A tryptophan, flanked by phenylalanines, marked the greasy centre of this site on a PIN domain-containing protein from Candidatus Kaiserbacteria. The binder was a 64-residue minibinder with two helices. Every structure and outcome here was predicted, not measured.

Target: MESSRPEIILDSNVWIALFHEEDSQHDKACKLFDEITEHILVPEYVLIEVASVLKNYKRNAEALAFVRTTLENTVTLLPAGVLAHEAGALFCERNDRLTFIDTALLVLSREYRIITFDKALAKAMASV

Starting binder: MRLTRRERLEYEIALLIFAIRILKILIPMERRRGKNGRAHRARLRRFERRAARLIRELEELEAA

In silico complex, binder last:
Amino acid sequence: MESSRPEIILDSNVWIALFHEEDSQHDKACKLFDEITEHILVPEYVLIEVASVLKNYKRNAEALAFVRTTLENTVTLLPAGVLAHEAGALFCERNDRLTFIDTALLVLSREYRIITFDKALAKAMASV
Amino acid sequence: MRLTRRERLEYEIALLIFAIRILKILIPMERRRGKNGRAHRARLRRFERRAARLIRELEELEAA
């Protein structure tokens, strides 16, 4: 019997830790990635943030590989367009320390399990 | 809308290929840190075997 496993989403900070071996959470991210049994989806906002941050850290090869891998897979990428209106409204309403991307992930957490190293986002997702 | 069996197989195969490609990035990174990458390689082998099985299932479904 093949299980119908839920898709999950990794927050940008998990991807960044995976691809930046000097990140303090690199080993934690690798262990987490090895333990994931679910299929992974990448929201467009996460792709944009990960690629930008890795370039800023001079991890050019990793940034390019992540972008190519995500875009070449026809089902991995979740579009940002349909999400922007709901995330934008919630971002303006909450007016807290969560970023716009965190707020978009909070909206997605209604349908998807989200893995994050950000305690504020994790707390917000638990409250919904 | 419920996915057909063919559509579900195609979806799972695509997501496994994504994970496989990510593992292929991570393994050389871990070697640069002096780590052997055993957990990543084991997961890679498991995903490759599962993808091969699902690809065979898809081929059998399309041949019918």

The binder's first helix lay across target W15, F19 and F33, and its second approached target D34. All swaps were in the binder.

## Candidate 1

G34→A + A39→R changed a loop glycine without steady contacts and an alanine grazing target D34. Predicted affinity went down. No reliable pose emerged, leaving the cause unclear.

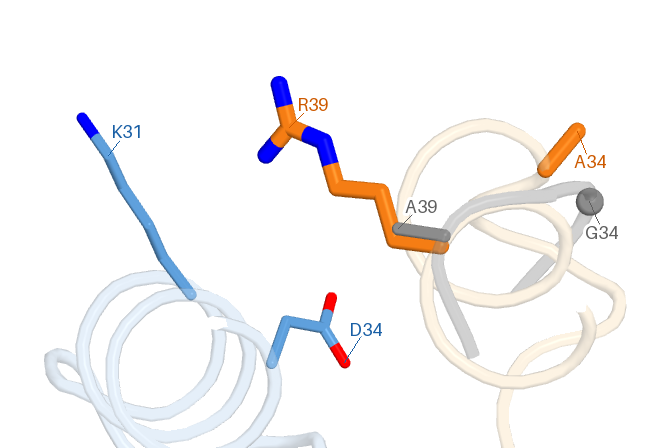
G34→A + A39→R near target K31 and D34, with old side chains gray, new ones orange and target residues blue. Throughout, dashed lines are the polar contacts of just the one model drawn; the text goes by what most predictions agree on, which may be fewer bonds.

## Candidate 2

Y11→R + L15→G replaced a tyrosine hydrogen-bonded to target E7 and a leucine on target H39; both also touched target V75. Affinity probably rose, and this became the working design. The arginine formed a salt bridge with target E7 and took over packing on H39, which the glycine only brushed. Charge pairing plausibly helped, though neither swap was tried alone.

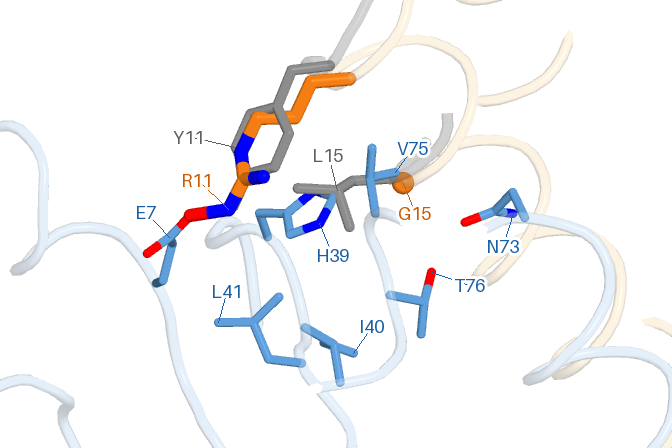
Y11→R + L15→G near target E7, H39 and V75.

## Candidate 3

I22→K + R43→K replaced an isoleucine on target W15, F19 and F33 and an arginine bonded to the target backbone at D34 and I36. The model made this a far looser partner, with no dependable pose. Burying a charge among aromatic rings was a likely cost.

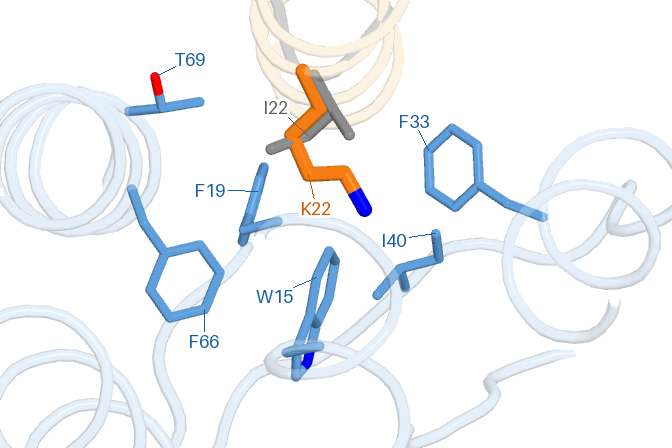
I22→K laid onto the earlier pose, near target W15, F19 and F33.

## Candidate 4

F18→Y + A39→R + M-for-arginine swap R43→M changed the ring against target W15, I40, T69, T70 and T76, plus both residues just tried beside target D34. Together they appeared to favor binding strongly, and all were carried forward.

The tyrosine kept the packing, added target N73 and hydrogen-bonded to target T70, suggesting that a polar-tipped ring suited this partly polar pocket. Binder R39 packed on target D34, while binder M43 traded backbone bonds for packing on target F33. Credit could not be divided, and A39→R had already appeared in a losing candidate.

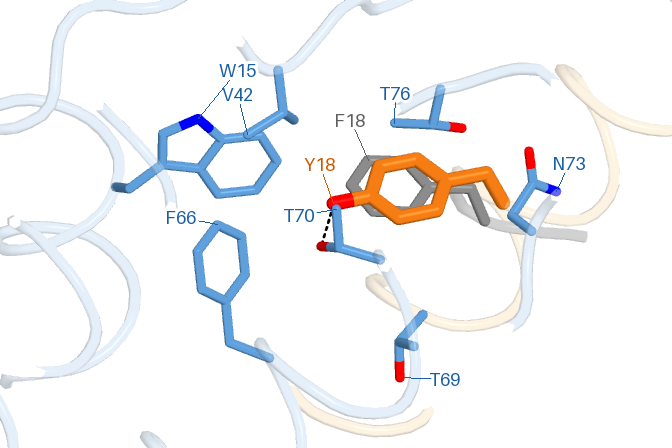
F18→Y near target W15, T69, T70 and N73.

## Candidate 5

M1→K + E12→Y changed the uninvolved first residue and a glutamate salt-bridged to target R5. Predicted affinity fell sharply. The tyrosine still packed on target R5 but could not pair with its charge, a plausible cost.

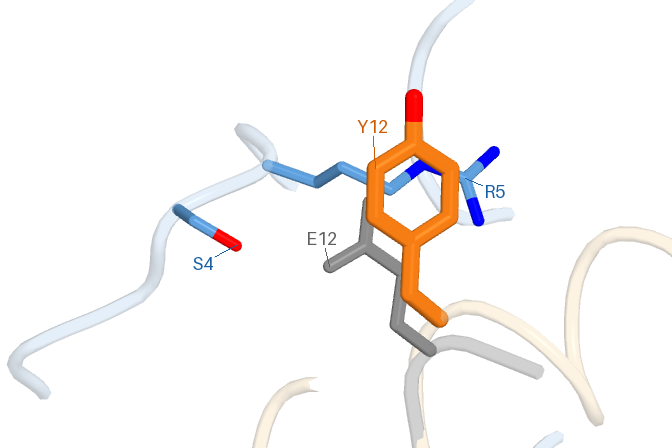
E12→Y near target S4 and R5.

## Candidate 6

E12→Y + R21→Q + F47→K replaced that glutamate, an arginine paired with target E72, and a phenylalanine skimming target I36 and T37. Affinity probably sank far below the working design's. The lysine bonded to the target backbone, but apparently could not offset losing both salt bridges.

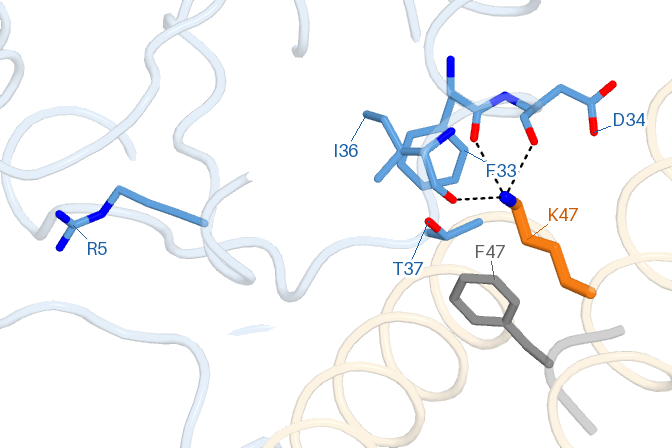
F47→K near target F33, D34 and I36.

## Candidate 7

E12→Y + A14→F + G34→A altered the partner of target R5, an alanine against target N73 and V75, and the loop glycine. The target was predicted to find this a much looser partner. The phenylalanine merely kept the alanine's contacts, while the missing salt bridge again offered an explanation.

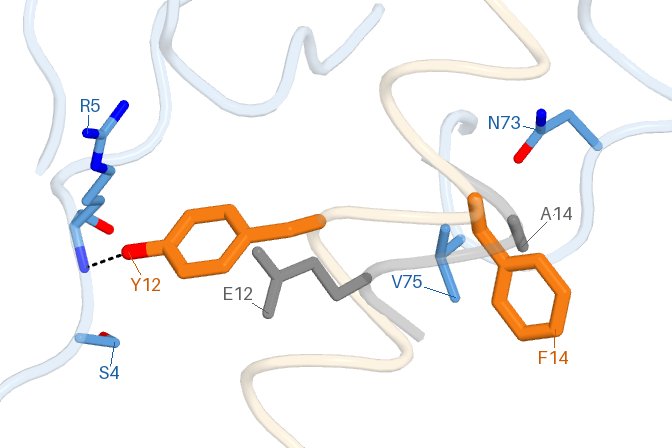
E12→Y + A14→F near target R5, N73 and V75.

## Candidate 8

E12→Y + F47→K revisited the residues beside target R5 and I36, leaving binder R21 intact. The pair appeared strongly to disfavor binding. The tyrosine moved to target P6, T37 and E38, and the lysine again bonded to backbone. Evidently R21→Q had not been necessary for the earlier drop.

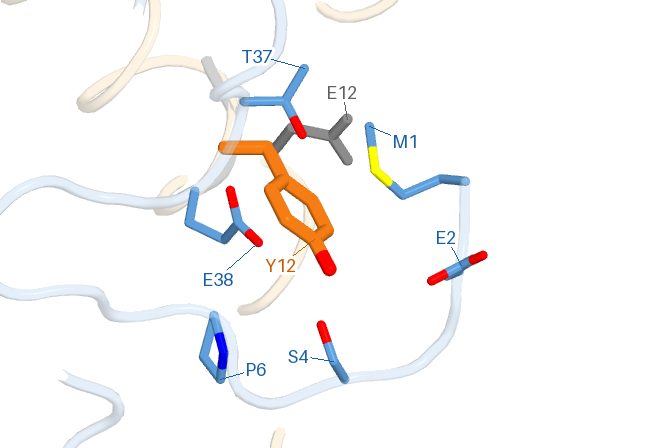
E12→Y near target P6, T37 and E38, with the old binder laid onto the new pose.

## Candidate 9

A14→F + P28→A changed the alanine whose backbone bonded to target N73 and a first-helix proline without steady contacts. Computed affinity dropped steeply. That bond disappeared, as did binder E12's salt bridge. Either added bulk or an altered helix shape might have disturbed the fit.

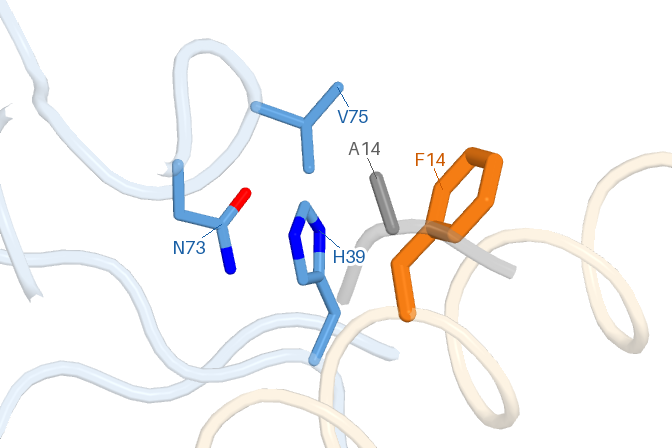
A14→F near target H39, N73 and V75.

## Candidate 10

M1→K + R2→N + E12→Y changed two free terminal residues and the glutamate facing target R5. Affinity probably slipped below the working design's. The tyrosine again packed there without a salt bridge. Contacts did not clearly explain why adding R2→N softened candidate 5's loss.

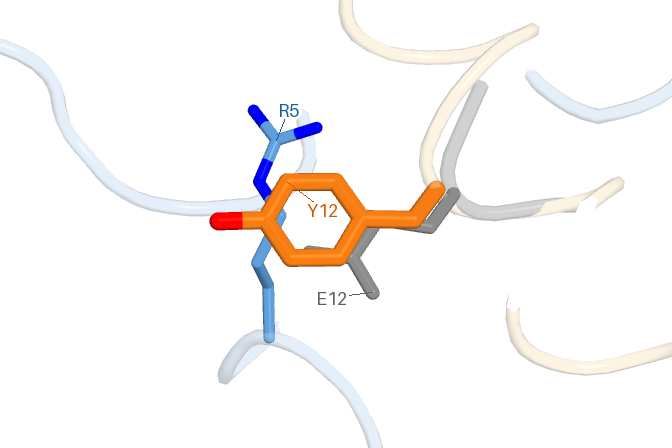
E12→Y beside target R5.

## Candidate 11

Y18→L + R39→K replaced the ring between target W15 and T70 and the arginine on target D34. Modelling gave a far looser partner. The pose shifted, the leucine reached only target I40, and the lysine held no steady contact. Leucine was probably too small for the pocket.

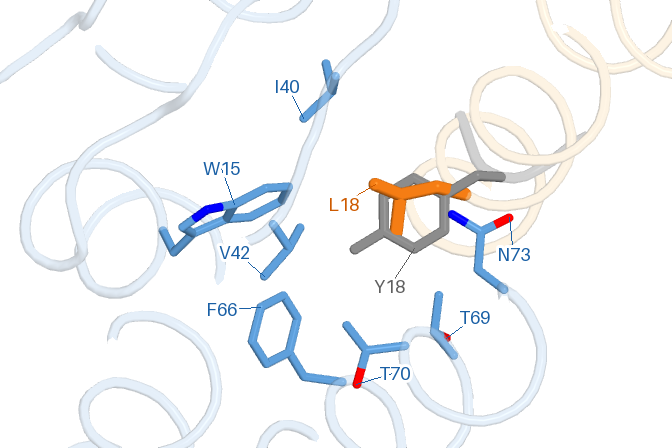
Y18→L near target W15, I40 and T70.

## Candidate 12

R33→Y + H40→S replaced an arginine on target E21 and a histidine that packed on target C30 and hydrogen-bonded to target D34. These appeared to disfavor binding heavily. Without a trustworthy pose, neither could be singled out.

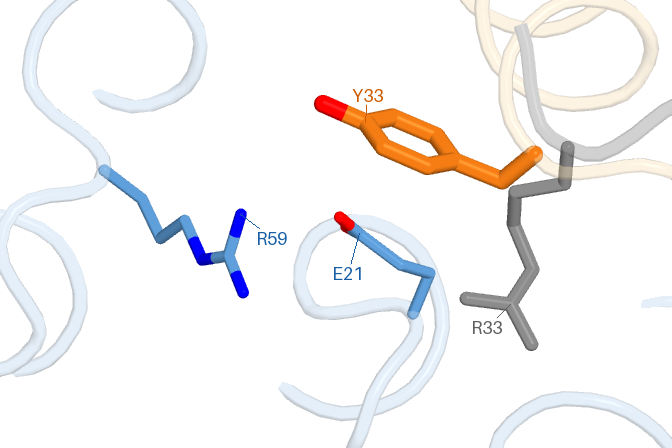
R33→Y laid onto the earlier pose, near target E21 and R59.

## Candidate 13

R11→Q + E30→R + M43→K changed the partners of target E7, H26 and F33, respectively. Predicted affinity went far down. The new arginine paired with target D27 and the lysine bonded to backbone, but the glutamine lost target E7 and H39. The new polar contacts seemingly could not replace the old bridge and methionine packing.

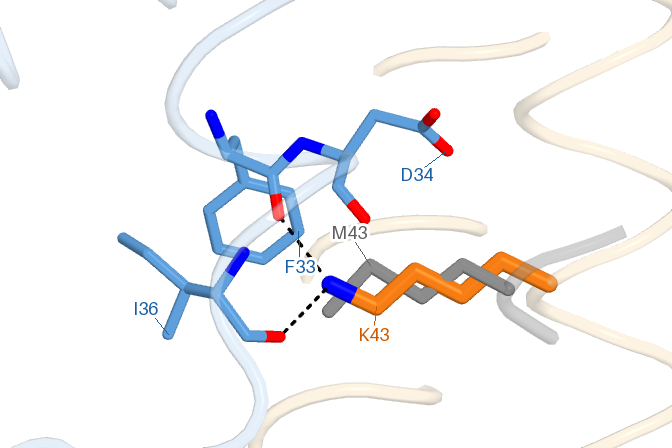
M43→K near target F33, D34 and I36.

## Candidate 14

I22→L + I25→M changed the isoleucine on target W15, F19, F33 and T69 and its neighbour on target F19 and A65. Affinity probably sank far below the working design's. The methionine kept its contacts, but the leucine lost target T69 and binder L26 left target F33. Shape apparently mattered as well as greasiness.

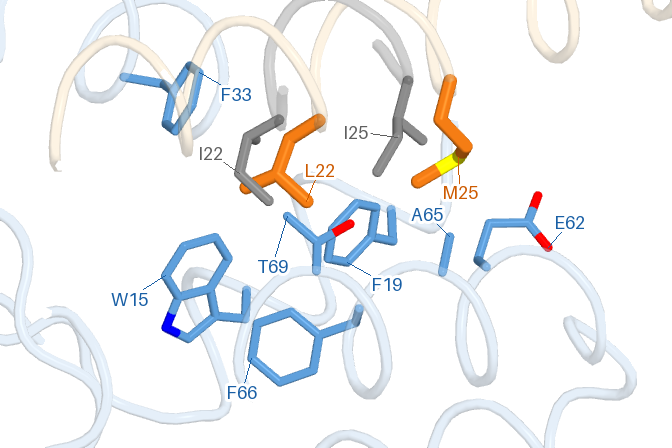
I22→L + I25→M near target W15, F19, A65 and T69.

## Candidate 15

E12→I + I22→V + R46→K altered the partner of target R5, the central isoleucine, and an arginine bonded to target D34's backbone. The prediction was a much looser partner. The lysine gained a salt bridge to target D34, but position 12 abandoned target R5 and the valine missed target T69, perhaps for lack of reach.

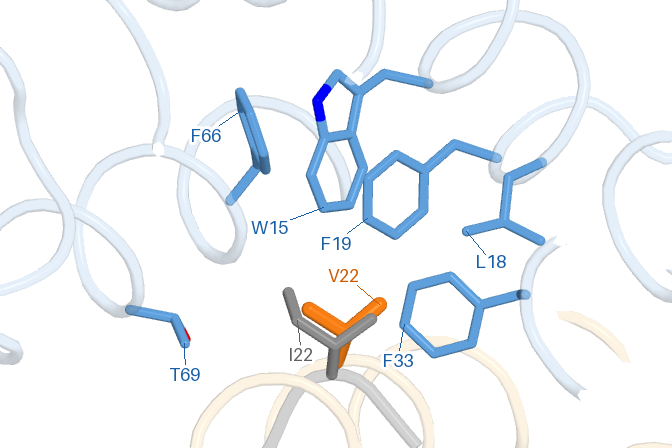
I22→V near target W15, F19, F33 and T69.

## Candidate 16

Y18→W + M29→N + R46→K replaced the pocket tyrosine, a methionine on target F19, and the arginine at target D34. The combination appeared strongly to disfavor binding. The tryptophan kept the bond to target T70, but binder I22 lost target W15 and T69, possibly through crowding. The asparagine left target F19 for E62, and the lysine again paired with target D34.

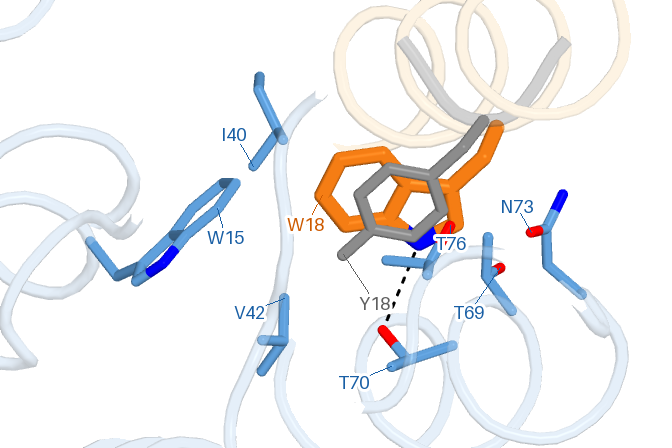
Y18→W near target W15, V42 and T70.

## Candidate 17

Y18→T + L26→R + E30→I changed the pocket tyrosine, a leucine on target L18, F19 and F33, and the glutamate bonded to target H26. Predicted affinity plunged. In a shifted pose, the threonine touched only target T69, the arginine lost target F33, and the isoleucine made no lasting contact. An emptied pocket and a charge on the greasy patch probably both hurt.

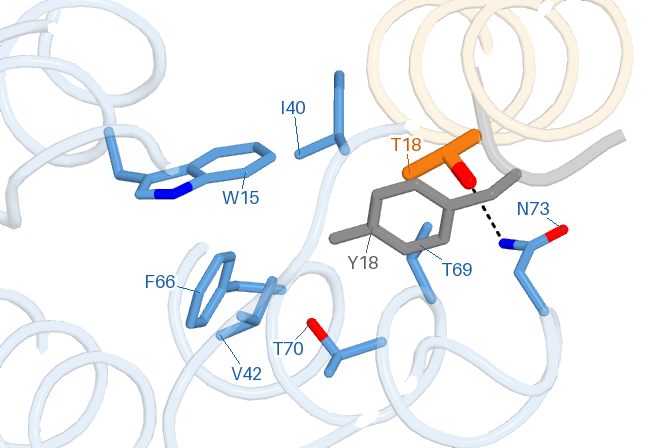
Y18→T near target W15, T69 and T70.

## What the predictions favored

Candidate 4 was the best overall, carrying Y11→R + L15→G + F18→Y + A39→R + R43→M. Its interface was confidently modelled, and it was predicted to bind far better than the start.

Final binder: MRLTRRERLEREIAGLIYAIRILKILIPMERRRGKNGRRHRAMLRRFERRAARLIRELEELEAA

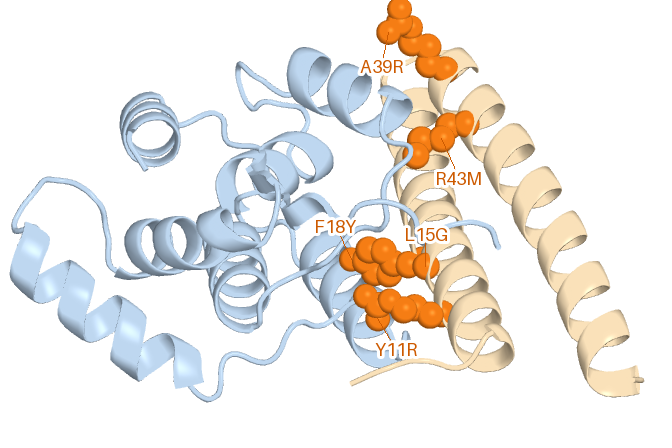
The final complex, with the target pale blue, the binder pale orange and side chains differing from the start as orange spheres.

Since swaps always came in groups, these preferences were inferences. The predictions favored a hydrophobic core: tyrosine at binder position 18, reaching from target W15 to T70, and binder I22, I25, L26 and M29 over the target's aromatic patch.

Around that core they favored complementary charges, with binder R11, E12 and R21 facing target E7, R5 and E72. Binder E30 and H40 supplied hydrogen bonds to target H26 and D34, and binder R39 and M43 packed beside the latter.

The changes to avoid were smaller or bulkier residues at binder position 18, charge or reshaping in the core, bulk at position 14, and loss of the acid at position 12. Extra lysine contacts around target D34 never rescued a candidate in these predictions.